A nanobody against the XisI protein of Phaeodactylibacter

The nanobody covers a largely helical surface of XisI, where nonpolar side chains lie among charged ones. All structures and changes in binding described here come from a computational model, not from measurement.

Target sequence: MDKIARYSHYITTLLNRYAQEPVANQEGVGYQVVYDLKSHHYLLLRLGWTEDAYIHYCTIHLDIIDEKIWLQQNNSDLLIADELVGMGVDRNDIIMGTDPAYIRNPSDFAAA

Starting nanobody: QVQLQESGGGLVQAGGSLRLSCAASGRTDGIFEMGWYRQAPGKERELVATILVGGSARYADSVRGRFTIARDNAKNTVYLQMNSLNPEDTAVYYCNAKQPSEDTPETYDYWGQGTQVTVSS

Co-folded model of the target and the binder:
């Protein structure tokens, strides 16, 4: 399996596993995975009715961009980067998409 | 292609502690999740605790705060520290491991033979 296919498999394994979790004290709320396997967008949504409110938001959002996994959103207690590294993802292939570019690439201070 | 060996079960008085170990051998690369399930006489097998390869752990409500799961990835071994045991914890405890296939989207499940835990009152 090539690198992108392996990373996709790790991501879907992790998100499918998390999607099986019941949402404590909110029986009308659950998880739903949405994958674009061609463009490599991987979402875990949390949605449904609580006692008195409708919930619909993205809990986890991962992209594969240029053979790297971008962590675009993590509103969960899952240690996503550590789990991916444990599955076999190179730590240097994980990008914190919520960080500004100057933090992700300190060599931006070097000559262009 | 993975073999699981449990150890650490036995007889203990209520309020006591036990530590279970489960070592994986064989083709252990890529084991994603390990954990413990238990089955009491006349009941169905139930989740006790699981831990993902990156350290994320889950517990059944009945054991939360009393049991702790830990994983040593270098040894492919999972541990269950059981404190404040009560007679309702009496069961056969089974180790489980889940391994994603390298070549397909399948995930394989492996089970140990089980170790008896008996808590006397």
């Amino acid at each position: 399996m090539d690198k992108i296919a392996r990373y996709s498999h790790y991501i879907t394994t992790l998100l499918n596993r998390y999607a099986q979790e019941p949402v404590a004290n909110q029986e009308g709320v659950g998880y739903q995975v949405v994958y674009d396997l061609k463009s490599h967008h991987y979402l875990l949504l949390r949605l449904g009715w609580t006692e008195d409110a409708y919930i619909h938001y993205c809990t986890i959002h991962l992209d594969i961009i240029d053979e790297k996994i971008w962590l675009q959103q993590n509103n969960s207690d899952l240690l996503i980067a550590d789990e991916l590294v444990g599955m076999g993802v190179d730590r240097n292939d994980i990008i914190m998409g919520t960080d500004p570019a100057y933090i992700r690439n300190p060599s931006d201070f070097a000559a262009a | 292609q993975v073999q699981l060996q449990e150890s650490g079960g036995g007889l203990v008085q209520a309020g006591g502690s036990l530590r279970l170990s489960c070592a994986a051998s064989g083709r252990t690369d890529g084991i994603f999740e390990m954990g413990w399930y238990r089955q009491a006489p006349g009941k169905e097998r139930e989740l006790v605790a699981t831990i993902l390869v990156g350290g994320s752990a889950r517990y059944a409500d009945s054991v939360r705060g009393r049991f702790t799961i830990a994983r040593d990835n270098a040894k492919n071994t999972v541990y269950l520290q059981m404190n404040s045991l009560n007679p309702e914890d009496t069961a056969v405890y089974y180790c489980n491991a889940k391994q994603p296939s390298e070549d397909t989207p399948e995930t394989y499940d492996y089970w140990g033979q089980g170790t008896q835990v008996t808590v006397s009152s």

Numbering runs sequentially along each chain, without an antibody scheme. In the binder's CDR1 loop, F32 rests against target T13, L14, R17 and M87, while E33 forms a salt bridge with that arginine. In CDR2, the backbone from V53 to S56 hydrogen bonds to target E83, and R58 pairs with target E21. Each candidate is made from, and compared with, the working design, the best so far.

The first candidate combines F32→Y, S56→I and R58→D, and predicted binding worsens greatly. It adds a hydroxyl to a packed ring, removes one that bonds to target E83, and puts an acid near target E21. No reliable pose emerges, and any of these could be responsible.

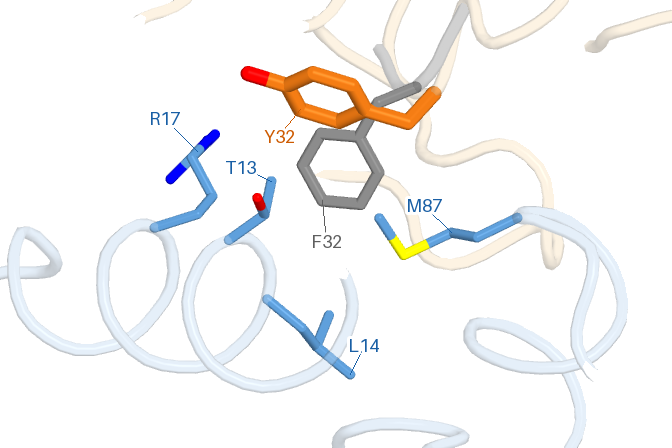
F32→Y is overlaid on the earlier pose near target T13, L14, R17 and M87, with the old side chain gray, the new one orange and target residues blue. Only one of the repeated predictions is pictured each time, with dashes for its possible hydrogen bonds; the text counts only contacts that most of the models share.

With S56→G in place, modelled binding is far weaker. Serine bonds to target E83 through both backbone and hydroxyl. Glycine's contacts are uncertain, but having no side chain at all may leave the loop too flexible.

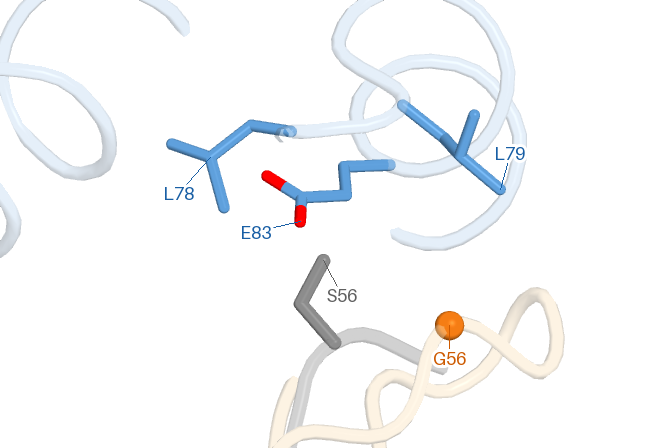
S56→G is shown with target L78, L79 and E83.

Together, F32→L, S56→D and P100→Q sharply reduce predicted binding. The aromatic ring goes, an acid arrives beside target E83, and a proline that grazes target H9 and T13 is lost. Charge repulsion is plausible, although there is no dependable structure to support it.

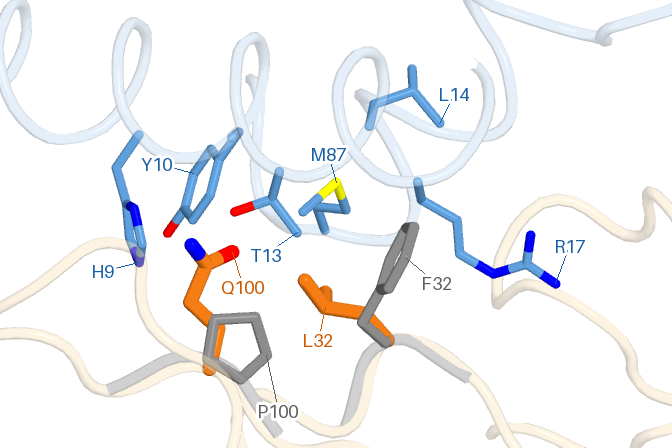
F32→L and P100→Q are overlaid near target H9, T13, R17 and M87.

Carrying R58→N, E102→L and D109→E, the nanobody is expected to bind far more weakly, and its placement is unclear. Binder E102 only brushes target M1, and D109 has no lasting partner, so suspicion falls on removing the salt bridge to target E21.

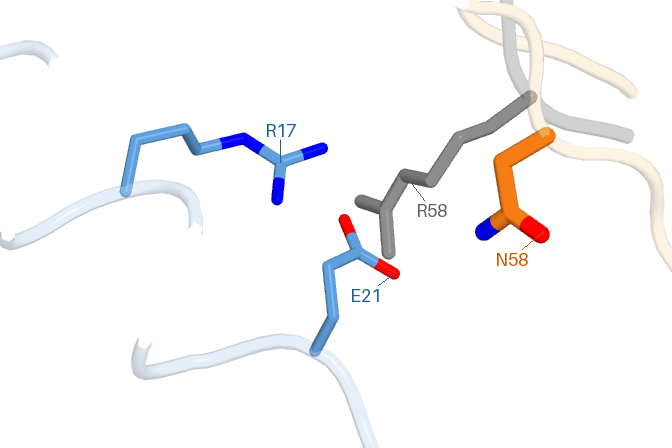
R58→N is shown with target R17 and E21.

For L52→D, R58→D and Y108→P, computed binding worsens greatly, leaving no credible pose. Acids replace residues that touch target E83 and E21, which invites repulsion. Binder Y108 makes no stable contact, though proline could distort its loop.

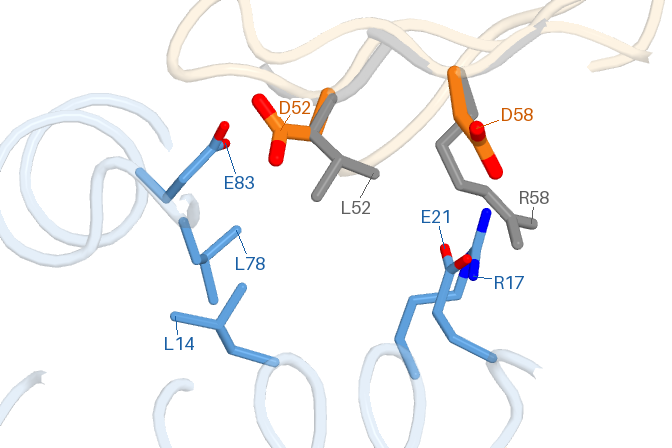
L52→D and R58→D are overlaid near target R17, E21 and E83.

With G54→K, predicted binding is much weaker. Lysine might seem a natural partner for target E83, but glycine binds that residue through its backbone. The new contacts are unresolved, and the turn may lack room for a long side chain.

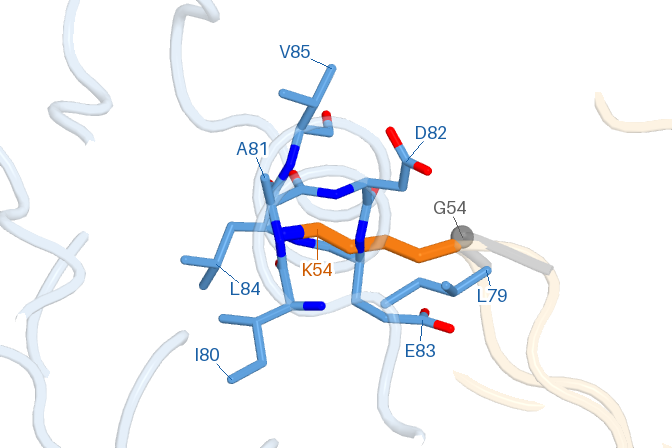
G54→K is overlaid near target L79, D82 and E83.

The combination of F32→Y, S56→G and R58→N greatly reduces modelled binding. It alters the ring against target M87 and removes side chains that bond to target E83 and E21. The pose is uncertain, as it is with the glycine replacement alone.

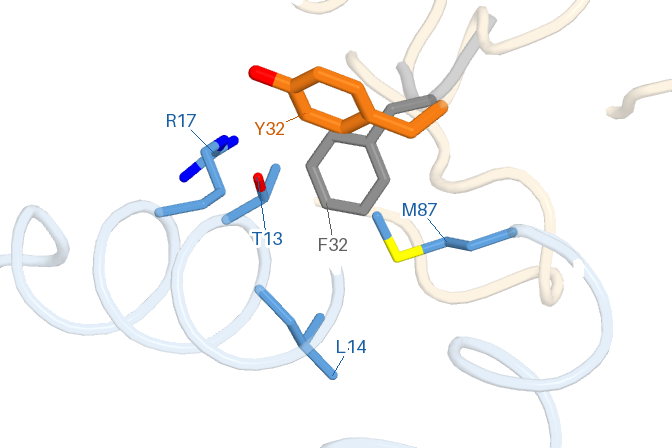
F32→Y is overlaid near target T13, L14, R17 and M87.

Carrying only L52→D, the nanobody is predicted to be a far weaker binder. Leucine lies against target E83, so aspartate probably exchanges packing for repulsion, although the model cannot place this candidate securely.

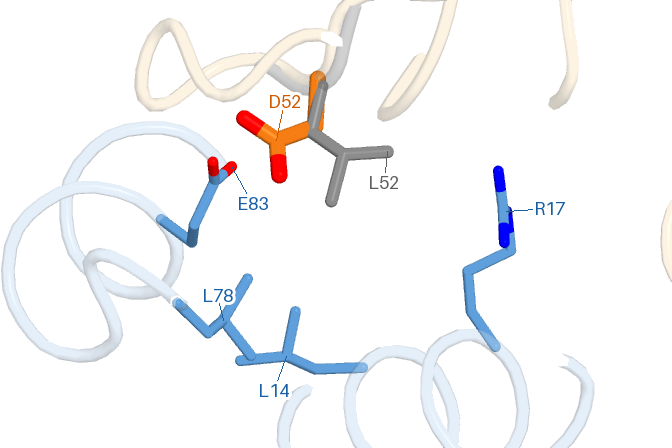
L52→D is overlaid near target L14, R17, L78 and E83.

When F32→E, G55→H and S101→Q are combined, computed binding falls steeply. Charge replaces the ring against target L14 and M87, while residues whose backbones bond to target E83 and H9 grow bulkier. No trustworthy pose remains, and the effects cannot be separated.

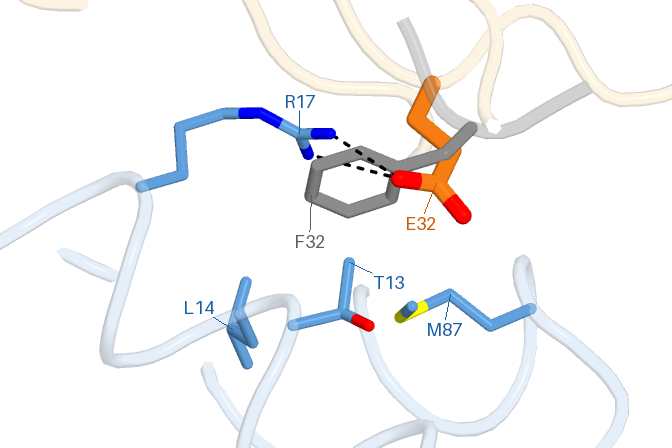
F32→E is shown with target T13, L14, R17 and M87.

With V53→T, G54→S and G55→S in place, expected binding is far weaker and the geometry unsettled. All three original residues offer their backbones to target E83. Serines may disfavor the turn that glycines allow, and threonine brings polarity to where valine meets target G86 and M87.

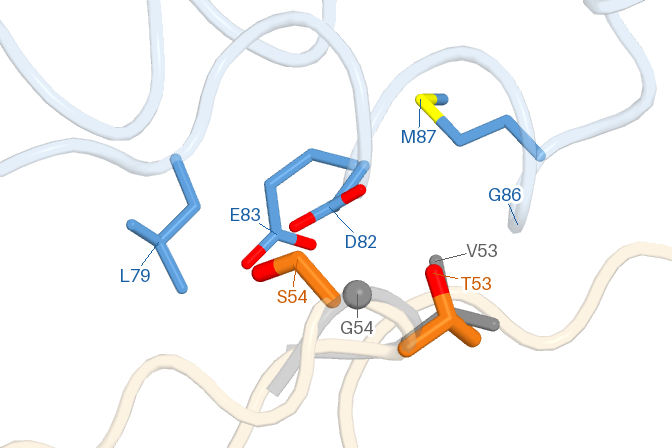
V53→T and G54→S are overlaid near target E83, G86 and M87.

The replacement V53→I improves predicted binding. Valine touches target G86 and M87 and makes a backbone bond to E83, whereas isoleucine packs against E83 and G86. Binder G30 gains a backbone bond to target G86, and binder R58 and P100 gain packing on target R17 and Y10, respectively. Binder F32 loses some packing and G55 its hydrogen bond, so the extra carbon seems to reseat the interface. This becomes the working design.

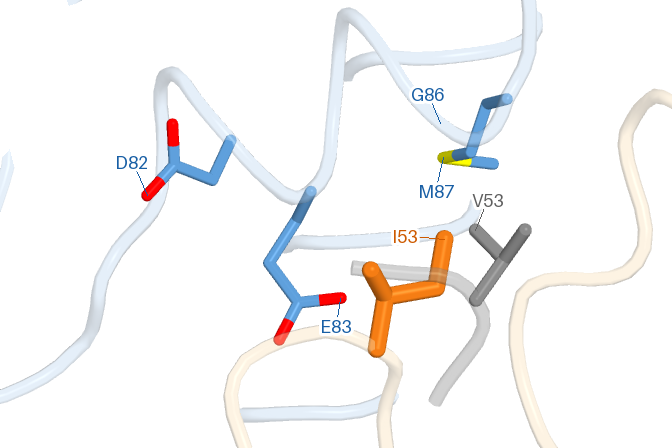
V53→I is shown with target D82, E83, G86 and M87.

Carrying E33→N, L52→A and E106→H, the nanobody is expected to bind much more weakly, with no well-defined pose. It gives up the charge paired with target R17, shortens a side chain lying against target Y18 and E83, and alters a residue whose backbone bonds to target H9. Each could contribute.

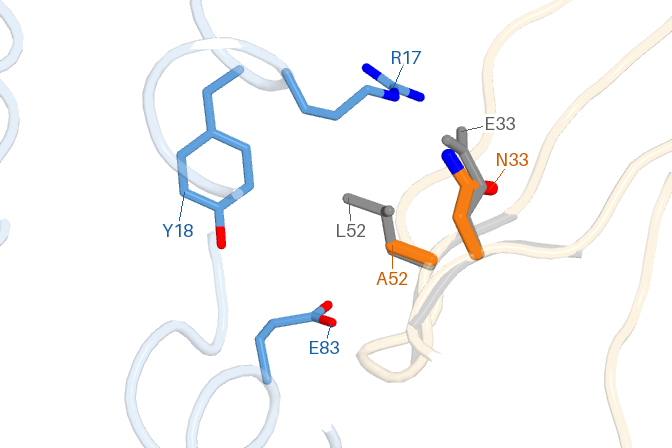
E33→N and L52→A are overlaid near target R17, Y18 and E83.

For T107→S, modelled binding worsens greatly. Threonine lightly touches target H9 and T13, serine brushes only T13, and binder G30 loses its bond to target G86. These small changes do not readily explain so large a loss.

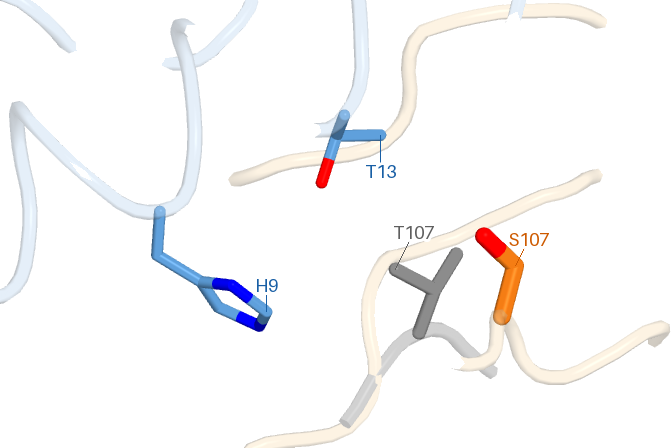
T107→S is shown with target H9 and T13.

With S56→T, R58→F and P100→F in place, predicted binding is stronger. Binder S56, which by now only grazes target L78, gives way to a threonine that packs there and hydrogen bonds to target E83 and the L79 backbone. Binder F58 gives up the salt bridge but lies against target R17, Y18 and E21, with no positive charge to repel R17. Binder F100 adds target T13 to proline's contacts with H9, Y10 and M87, and binder G55 regains its bond to target E83. Broader packing plausibly outweighs a few contacts lost elsewhere, though no single replacement can be credited. All three are carried forward.

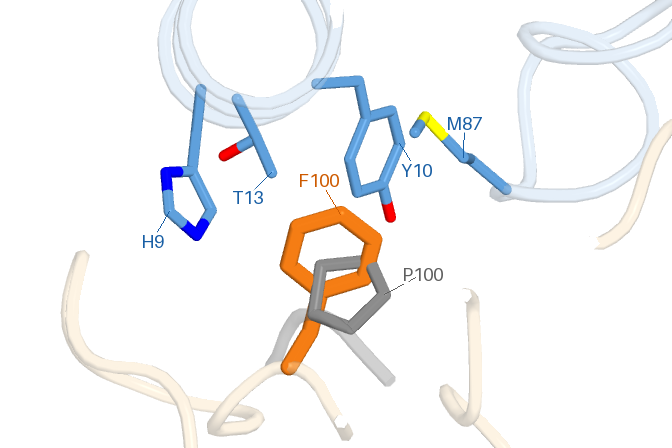
P100→F is shown with target H9, Y10, T13 and M87.

The replacement T56→R does essentially nothing to computed binding. Arginine keeps the packing on target L78 and the backbone bond to E83, while trading threonine's side-chain hydrogen bonds for a salt bridge with target D77. Binder I53 and F58 each lose a contact. Gains and losses appear to cancel, and threonine stays.

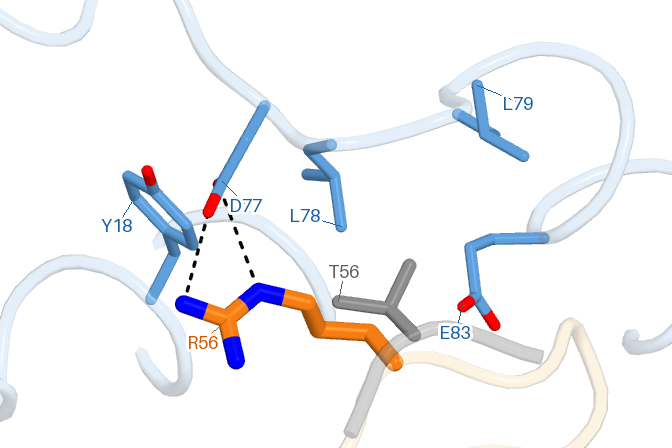
T56→R is shown with target D77, L78, L79 and E83.

Carrying G30→Y, I53→V and T56→R, the nanobody is predicted to be a stronger binder. Tyrosine lightly touches target Y10, M87 and G88, where glycine has no steady partner. Valine keeps isoleucine's current packing on target G86 and M87 without its backbone bond to E83. Arginine again pairs with target D77, and binder D103 gains a backbone bond to target M1. Since arginine alone is neutral and isoleucine is earlier preferred to valine, the benefit may lie in tyrosine or in the combination. All three enter the working design.

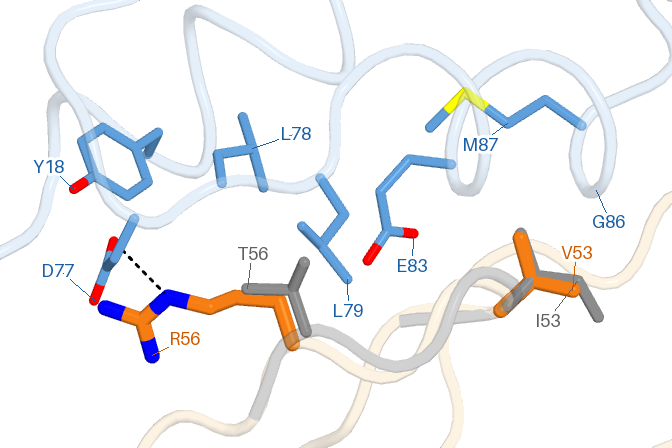
I53→V and T56→R are shown with target D77, L78, E83, G86 and M87.

For R56→K, modelled binding holds. Lysine preserves the contacts with target D77, L78 and E83 and adds packing on Y18, suggesting that either long, positive side chain serves. Arginine is retained.

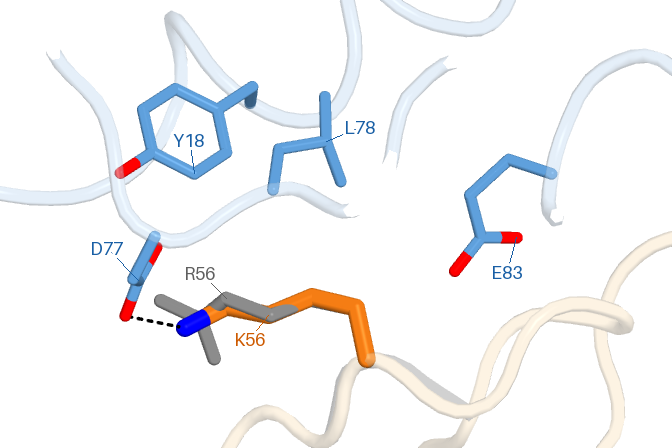
R56→K is shown with target Y18, D77, L78 and E83.

The best design overall carries G30→Y, S56→R, R58→F and P100→F, with valine restored at position 53. Its interface is confidently modelled, and its predicted binding is far better than that of the starting nanobody.

Final nanobody: QVQLQESGGGLVQAGGSLRLSCAASGRTDYIFEMGWYRQAPGKERELVATILVGGRAFYADSVRGRFTIARDNAKNTVYLQMNSLNPEDTAVYYCNAKQFSEDTPETYDYWGQGTQVTVSS

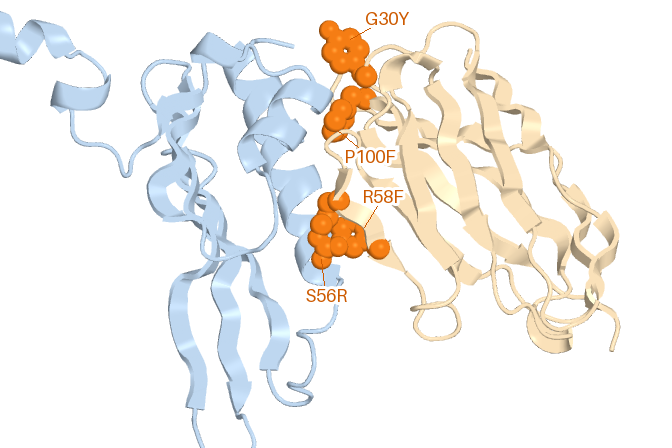
The final complex shows the target in pale blue and the binder in pale orange, with side chains that differ from the start as orange spheres.

The predictions favor a binder that holds target E83 with the backbone of CDR2, keeping glycines at 54 and 55, leucine at 52, and valine or isoleucine at 53 according to context. Binder position 56 accepts threonine for hydrogen bonding, or arginine or lysine to reach target D77. The best design keeps F32 against target T13 and M87, and E33 paired with target R17. It adds aromatic rings at 58 and 100 along the target's helical face from H9 to Y18, and another at 30, although these are tested only in combinations.

The predictions disfavor an acid at binder position 52, lysine at 54, glycine at 56 and serine in place of T107. Acids at 32, 56 and 58 also look unfavorable, on the weaker evidence of combined replacements.